The target is a Mut7-C RNAse domain-containing protein from a Euryarchaeota archaeon.

Target sequence: MECGVSTSCLSSWETAGPSSGHRCSEARVAMKILCDHMLGSLARWLRFMGYDTAYPEPGPDRSLIERARAEDRILLTRDKELASRVPGSVQIRSDDLEEQIREVAEQLPLRLIDPLSRCSLCNEVLVSAVPEDVKGLVPEGVRVRHHTFWRCPSCGRVYWQGSHWDKMIARLHDLDLPRAP

Starting nanobody, numbered sequentially along the chain: QVQLVESGGGLVQAGGSLRLSCAASERISNFQEMGWFRQAPGKEREFVAAIIIFGGPTDYADSVKGRFTISRDNNKNTISLQMNSLKPEDTAVYYCAATYESVPLFDEYGVSHWGQGTQVTVSS

Here is the predicted structure of the unmutated complex.
């Protein structure tokens, strides 16, 4: 069995026992998302959860549809007419972020897949860093208290698991969303 | 207890300018991110602008981009908001905000400390 397609995100690959070939589990490729311009906070939150989430400038509906199709993205939109025209899209009715997350989770298999993998601001994949790499880029008290950092190679923003991290994870739990394994 | 104190608010005619400042009771280099929010009567508090203290990336609400500039004042331990081309819809109480953490959103959940606010009124 060949398991070449979409295998870059697999975390459970393992070789079968010594007398057999490779064990191939069903690849789990995280869904890619496109948010309309009214969903900026939702887009940043989905990026925090580990999802590749596009958030384009305002534009005509056909631009959103074309991008969603070309990049294989699930469209999230507050525009009910647009949502009704795009198969697989999700209409977001609430303007409250926590309710928006719940609305997505009701229709899509939303879970915390890889926090600190993507920049919330620009969607770029973060790179890991150690305290010496972030000297002068974060408060010194933060740098000395933490062992691991993540940095956006595009905008330079630095992330870490601070005290606020536990509150954010608890918020996701209160929304009945699974934590990452 | 950390205190953030805004100053520079007041009454200004449409098209005019104001500069707000926010002073902190501790070194602003202890914070990761600081910024400004505003609340018009009867409305929810909304994001205006933010700055990452180290390195200086900035972010702005669409409604103020190009007109407002957030900056860190070297040596004065303050951040400032230069507001140009003011419009009546900019009328609000402006709040300074700060966080110690790398939050995914600089919003009501992400902010650790709020100032008490300063009134900005833009007459037509």

Every structure and outcome here comes from prediction, and no binding has been measured.

Would D107N help or hurt binding, given that the binder's D107, in CDR3, only grazes the target's L97? It is predicted to hurt, so the starting design remains the incumbent. N107 brushes the target's W45 and M168 instead. A negative charge is gone, but such faint contacts do not explain the loss.

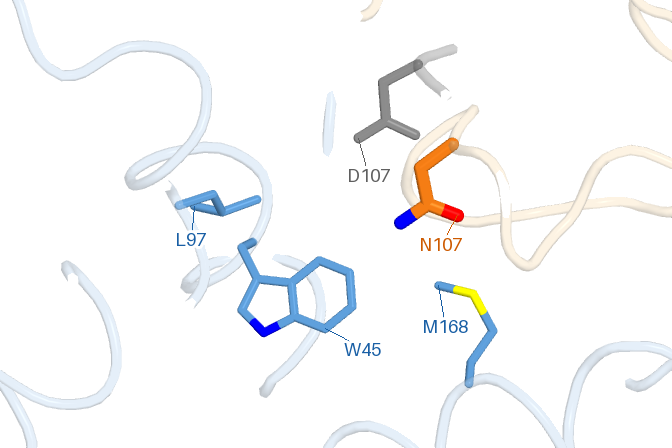
D107N near the target's W45, L97 and M168, with the old side chain in gray, the new one in orange and target residues in blue. Only one of the repeated predictions is pictured each time, with dashes for its possible hydrogen bonds; the text follows the consensus of the predictions, so the two can differ.

Do Q32I, F54A, D59R and E101W together strengthen binding? Q32 in CDR1 rests on the target's W160. In CDR2, F54 covers the target's G136 to P139 loop and D59 forms a salt bridge with its R44, while E101 in CDR3 hydrogen-bonds to its W160 and S163. No, predicted binding weakens greatly, and the binder can no longer be placed reliably. Removing an aromatic ring, reversing a charge and replacing a hydrogen-bonding acid could each contribute.

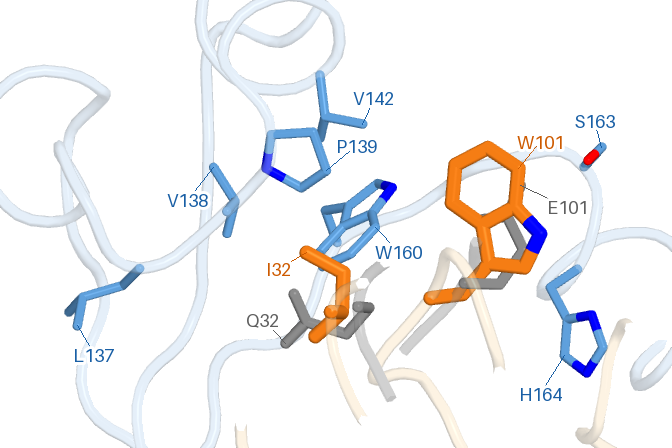
E101W and Q32I with the target's L137 to P139, W160, S163 and H164.

The binder's F31 in CDR1 and G110 in CDR3 just reach the target's P139 and H164, respectively. Would a colleague be right that F31G with G110L binds more poorly? Yes, predicted binding is far poorer, again with no dependable placement. So little contact cannot account for this. Adding one glycine and removing another may disturb the loops' shapes.

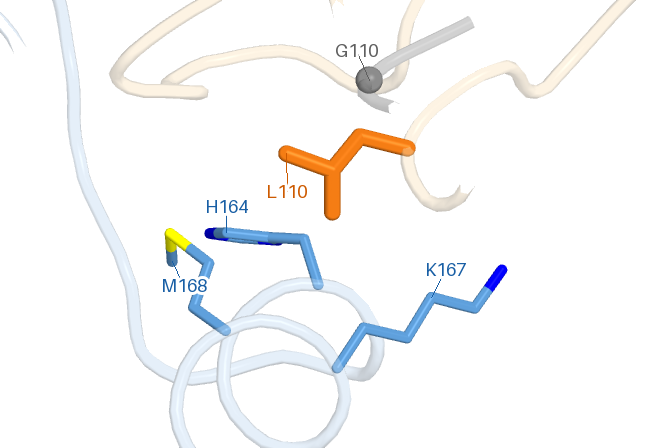
G110L beside the target's H164, K167 and M168.

Does the binder hold on as well with Y100E, which replaces a CDR3 tyrosine lightly touching the target's V142 and W160? Yes, it is predicted to hold better, and this candidate becomes the incumbent. E100 keeps the same marginal contacts, while its neighbor E101 loses touch with the target's G162. The gain belongs to this swap, although the contacts offer no explanation.

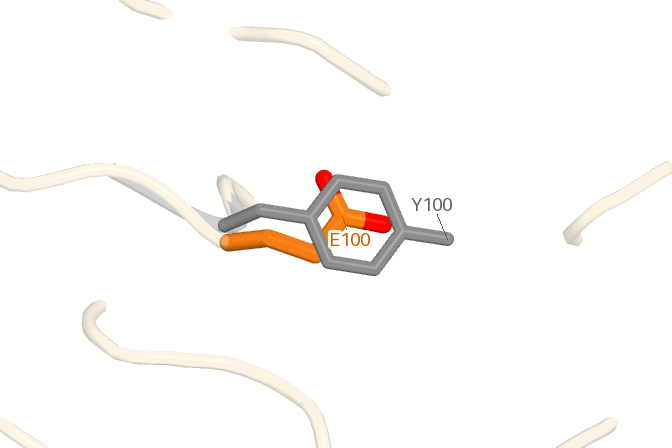
Y100E, with no target residue close enough to be drawn.

What consequence do N30S, Q32Y, G110S and S112D have? In CDR1, N30 skims the target's P139, and Q32 lies against P139 and W160. In CDR3, G110 skims the target's H164, and S112 has no steady partner. Predicted binding becomes stronger, and all four swaps are carried forward.

Y32 spreads across the target's V138, P139, R157, V158 and W160 and hydrogen-bonds to the V158 backbone. The backbone of S110 and the new D112 both hydrogen-bond to the target's H164, while S30 remains peripheral. Tyrosine plausibly suits a patch offering both nonpolar surface and an available backbone group, but the credit cannot be divided.

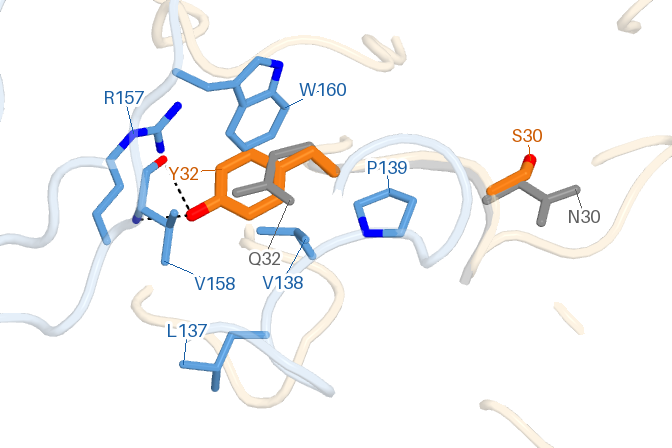
Q32Y and N30S with the target's L137 to P139, R157, V158 and W160.

How would you sum up the effect of Y32F, S102D, F106W and Y109I? Y32 has the contacts just described. In CDR3, S102 lies on the target's W160, F106 has no lasting contact, and Y109 meets the target's R171. Predicted binding is greatly reduced.

F32, lacking the hydroxyl, loses the hydrogen bond and its contact with the target's R157 and V158. D102 adds contact with the target's Y159 and a bond to its W160 backbone, W106 reaches its R44 and S120, and I109 stays on R171. The missing hydroxyl is one suspect, as is the cost of placing a charge among aromatic rings.

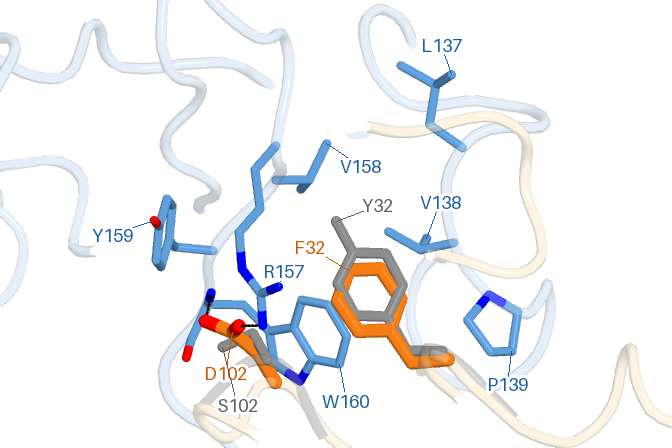
Y32F and S102D with the target's L137 to P139 and R157 to W160.

Would V103S and F106K help or hurt? Both are in CDR3, where V103 leans on the target's H164 and F106 has no regular partner. They are predicted to help, giving a new incumbent.

S103 keeps H164, and its backbone hydrogen-bonds to the target's R157. K106 lies against the target's L121 and R44, despite sharing the arginine's positive charge. The salt bridge to R44 passes from the binder's D59 to its D107, and its P104 gains contact with L121. The loop seems to settle differently, which may outweigh the repulsion, though neither swap is tested alone.

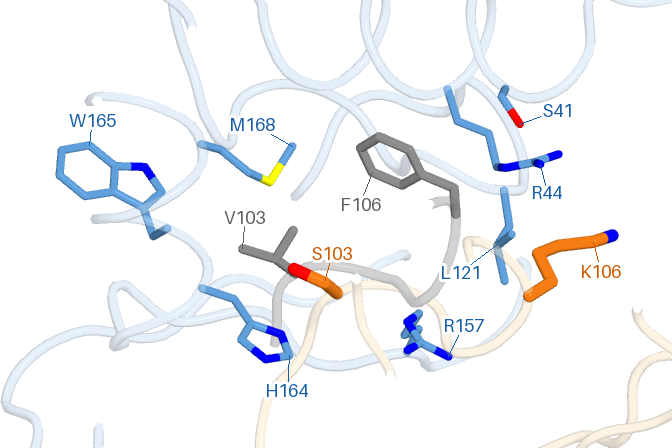
V103S and F106K with the target's S41, R44, L121, R157 and H164.

Do Y32W, T99L, S103W and S110F bring stronger binding? Y32 bonds to the target's V158 backbone, S103 engages its R157 and H164, and T99 and S110 in CDR3 only graze H164. No, predicted binding is far weaker.

W32 loses the V158 bond. W103 moves onto a patch including the target's W45, F48 and M168, while L99 and F110 press on H164. The backbone bonds from binder positions 102 and 103 to the target's R157 both vanish. The added bulk probably pushes CDR3 out of its seat.

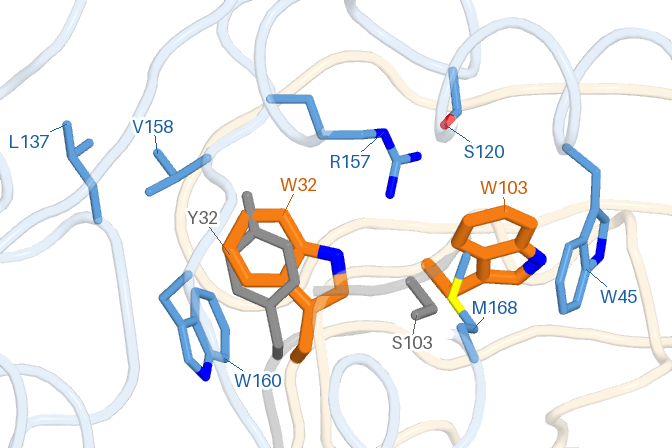
Y32W and S103W with the target's W45, S120, R157, V158, W160 and M168.

F54 covers the target's G136 to P139 loop, and K106 meets its R44 and L121. If a colleague expects F54L with K106M to bind more poorly, do you agree? The prediction sides with the colleague.

L54 touches the same loop residues, but M106 finds no stable contact. The binder's D59 regains R44, while its S102 loses the bond to the target's R157. This suggests that lysine helps hold the CDR3 arrangement, although leucine may also cover the target's loop less well than a flat ring.

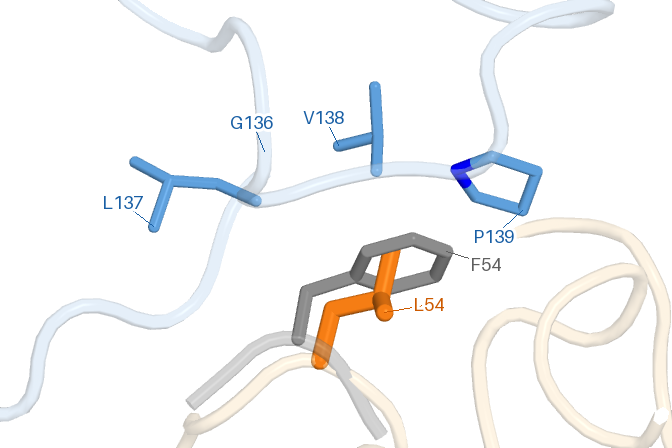
F54L against the target's G136, L137, V138 and P139.

Does the binder hold on as well with F31Y and D107E? F31 hardly meets the target's P139, whereas D107 now hydrogen-bonds to its S41 and forms a salt bridge with R44. Yes, about as well in the prediction, and the incumbent stays. Y31 remains peripheral and E107 keeps both bonds, so this spot appears to accept either length of acid.

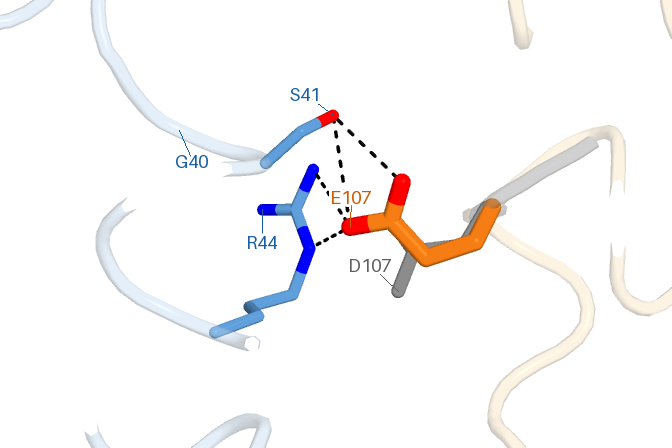
D107E with the target's G40, S41 and R44.

What follows from S30V, S102W, P104Y and Y109M? S30 skims the target's P139, and S102 bonds to its R157 and the W160 backbone. P104 sits against the target's S120, L121 and R157, and Y109 now rests on its L97. Predicted binding becomes weaker.

W102 keeps those bonds and reaches widely, including to the target's F48, L116 and W165. Y104 trades R157 for R44 and Y159, M109 leaves L97, and V30 changes little. Elsewhere, the binder's D112 loses its bond to the target's H164, and its Y32 leaves R157. The large rings may gain surface by displacing useful contacts.

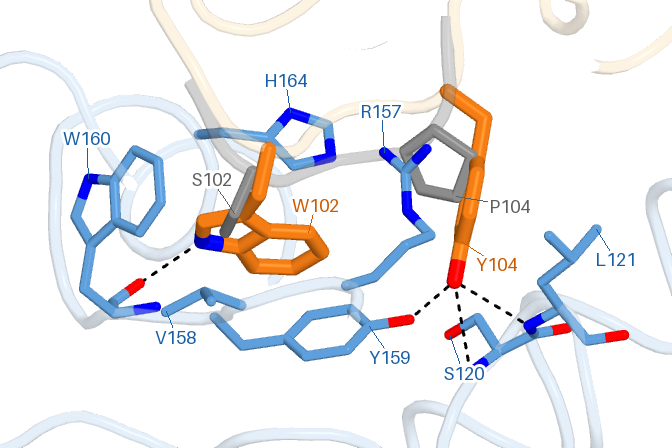
S102W and P104Y with the target's S120, L121, R157 to W160 and H164.

How would you summarize I52G, which removes a CDR2 side chain resting on the target's R157? Predicted binding is essentially unaltered, and the swap is not kept. G52 makes no steady contact and the binder's P104 also leaves R157, while its E101 gains a bond to the target's H164 backbone. The isoleucine contact seems dispensable, or else its loss is offset.

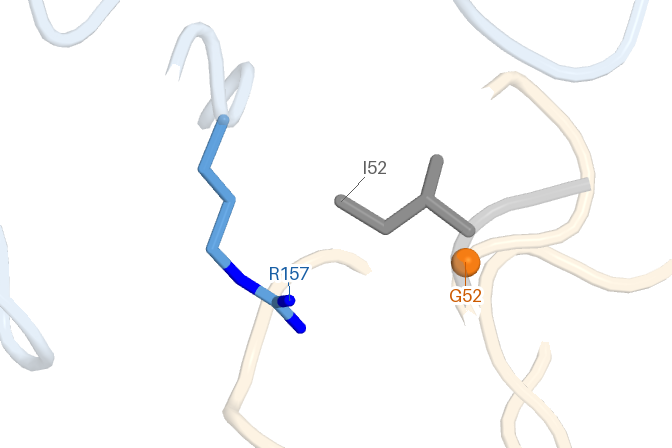
I52G beside the target's R157.

Would S102Y and S103T help or hurt? Both serines bond through their backbones to the target's R157, with S102 also against its Y159 and W160, and S103 against H164. The pair is predicted to hurt.

Y102 keeps its bonds and adds the target's L116. T103 hydrogen-bonds to H164 but gives up R157, which the binder's P104 also leaves. Even modest enlargement may shift this stretch, though every candidate that enlarges either serine carries other swaps too.

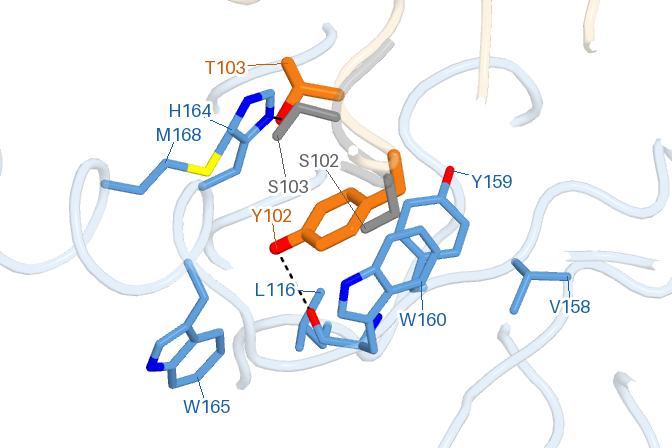
S102Y and S103T with the target's L116, Y159, W160, H164 and W165.

Does D107N strengthen binding in the present incumbent, where D107 engages the target's S41 and R44? No, predicted binding weakens. N107 still hydrogen-bonds to R44, but the salt bridge and the S41 bond are gone. Since asparagine is nearly the same size, and the glutamate candidate held level, the negative charge is probably what matters.

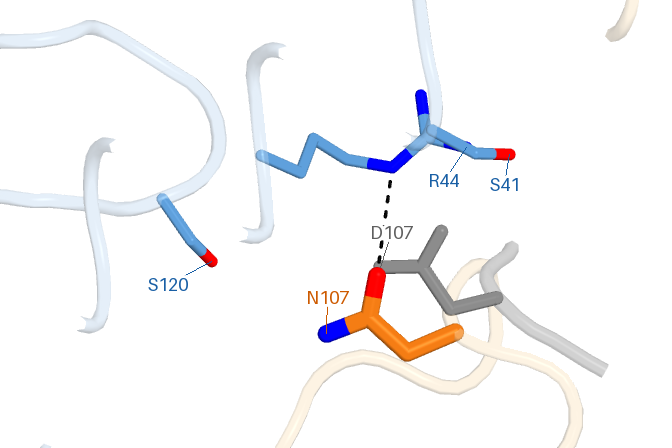
D107N with the target's S41, R44 and S120.

Would our colleague be right to expect poorer binding from F31Y, P57I, E101A and D107Q? F31 grazes the target's P139, and P57 in CDR2 grazes its C155. E101 lies along the target's G162 to H164, bonding to both the side chain and backbone of S163, while D107 holds S41 and R44. Yes, predicted binding is poorer.

A101 retains only H164, Q107 turns to the target's S120 and M168, I57 meets its G156, and Y31 stays marginal. The binder's E108 takes over S41 and R44, apparently without making up for the two missing acids.

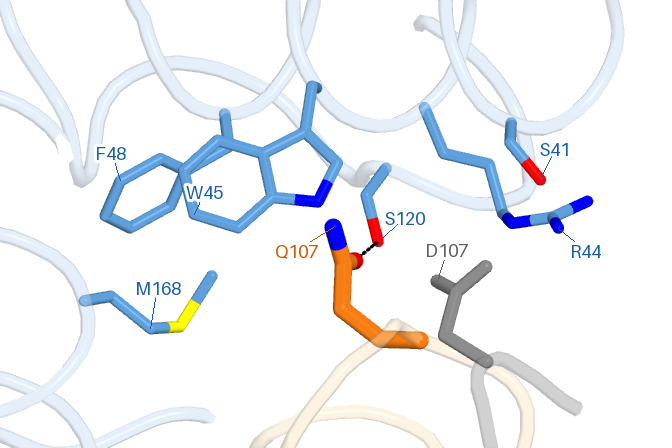
D107Q with the target's S41, R44, W45, S120 and M168.

The best design therefore carries N30S, Q32Y, Y100E, V103S, F106K, G110S and S112D. It is predicted to bind far better than the start, with a confidently modelled interface.

Final sequence: QVQLVESGGGLVQAGGSLRLSCAASERISSFYEMGWFRQAPGKEREFVAAIIIFGGPTDYADSVKGRFTISRDNNKNTISLQMNSLKPEDTAVYYCAATEESSPLKDEYSVDHWGQGTQVTVSS

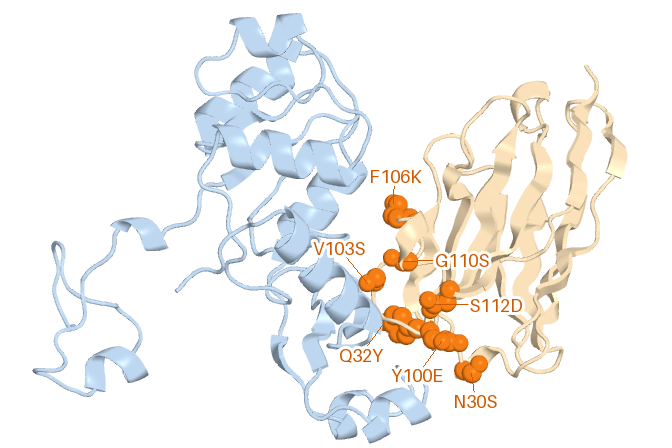
The final complex, with the target in pale blue, the binder in pale orange and side chains that differ from the start as orange spheres.

What does this target want from a binder? The predictions favor tyrosine at binder position 32, packing around the target's W160 and bonding to its V158 backbone, with F54 covering the G136 to P139 loop. In CDR3, they favor small residues at 102 and 103 whose backbones can reach the target's R157, followed by P104 and K106 against its L121, and Y109 on its L97.

Acids supply much of the rest: E33 for the target's R157, E101 for S163, D112 for H164, and aspartate or glutamate at 107 for S41 and R44. Glutamate is also preferred to tyrosine at 100, for reasons the contacts leave open, while I52 appears optional.

The clearest thing to avoid is neutralizing position 107. With less certainty, because these swaps come in groups, the predictions also discourage replacing Y32 with another aromatic, stripping the side chain from 31 or 101, and crowding 102 to 104 or 110 with bulky residues, however much extra surface they touch.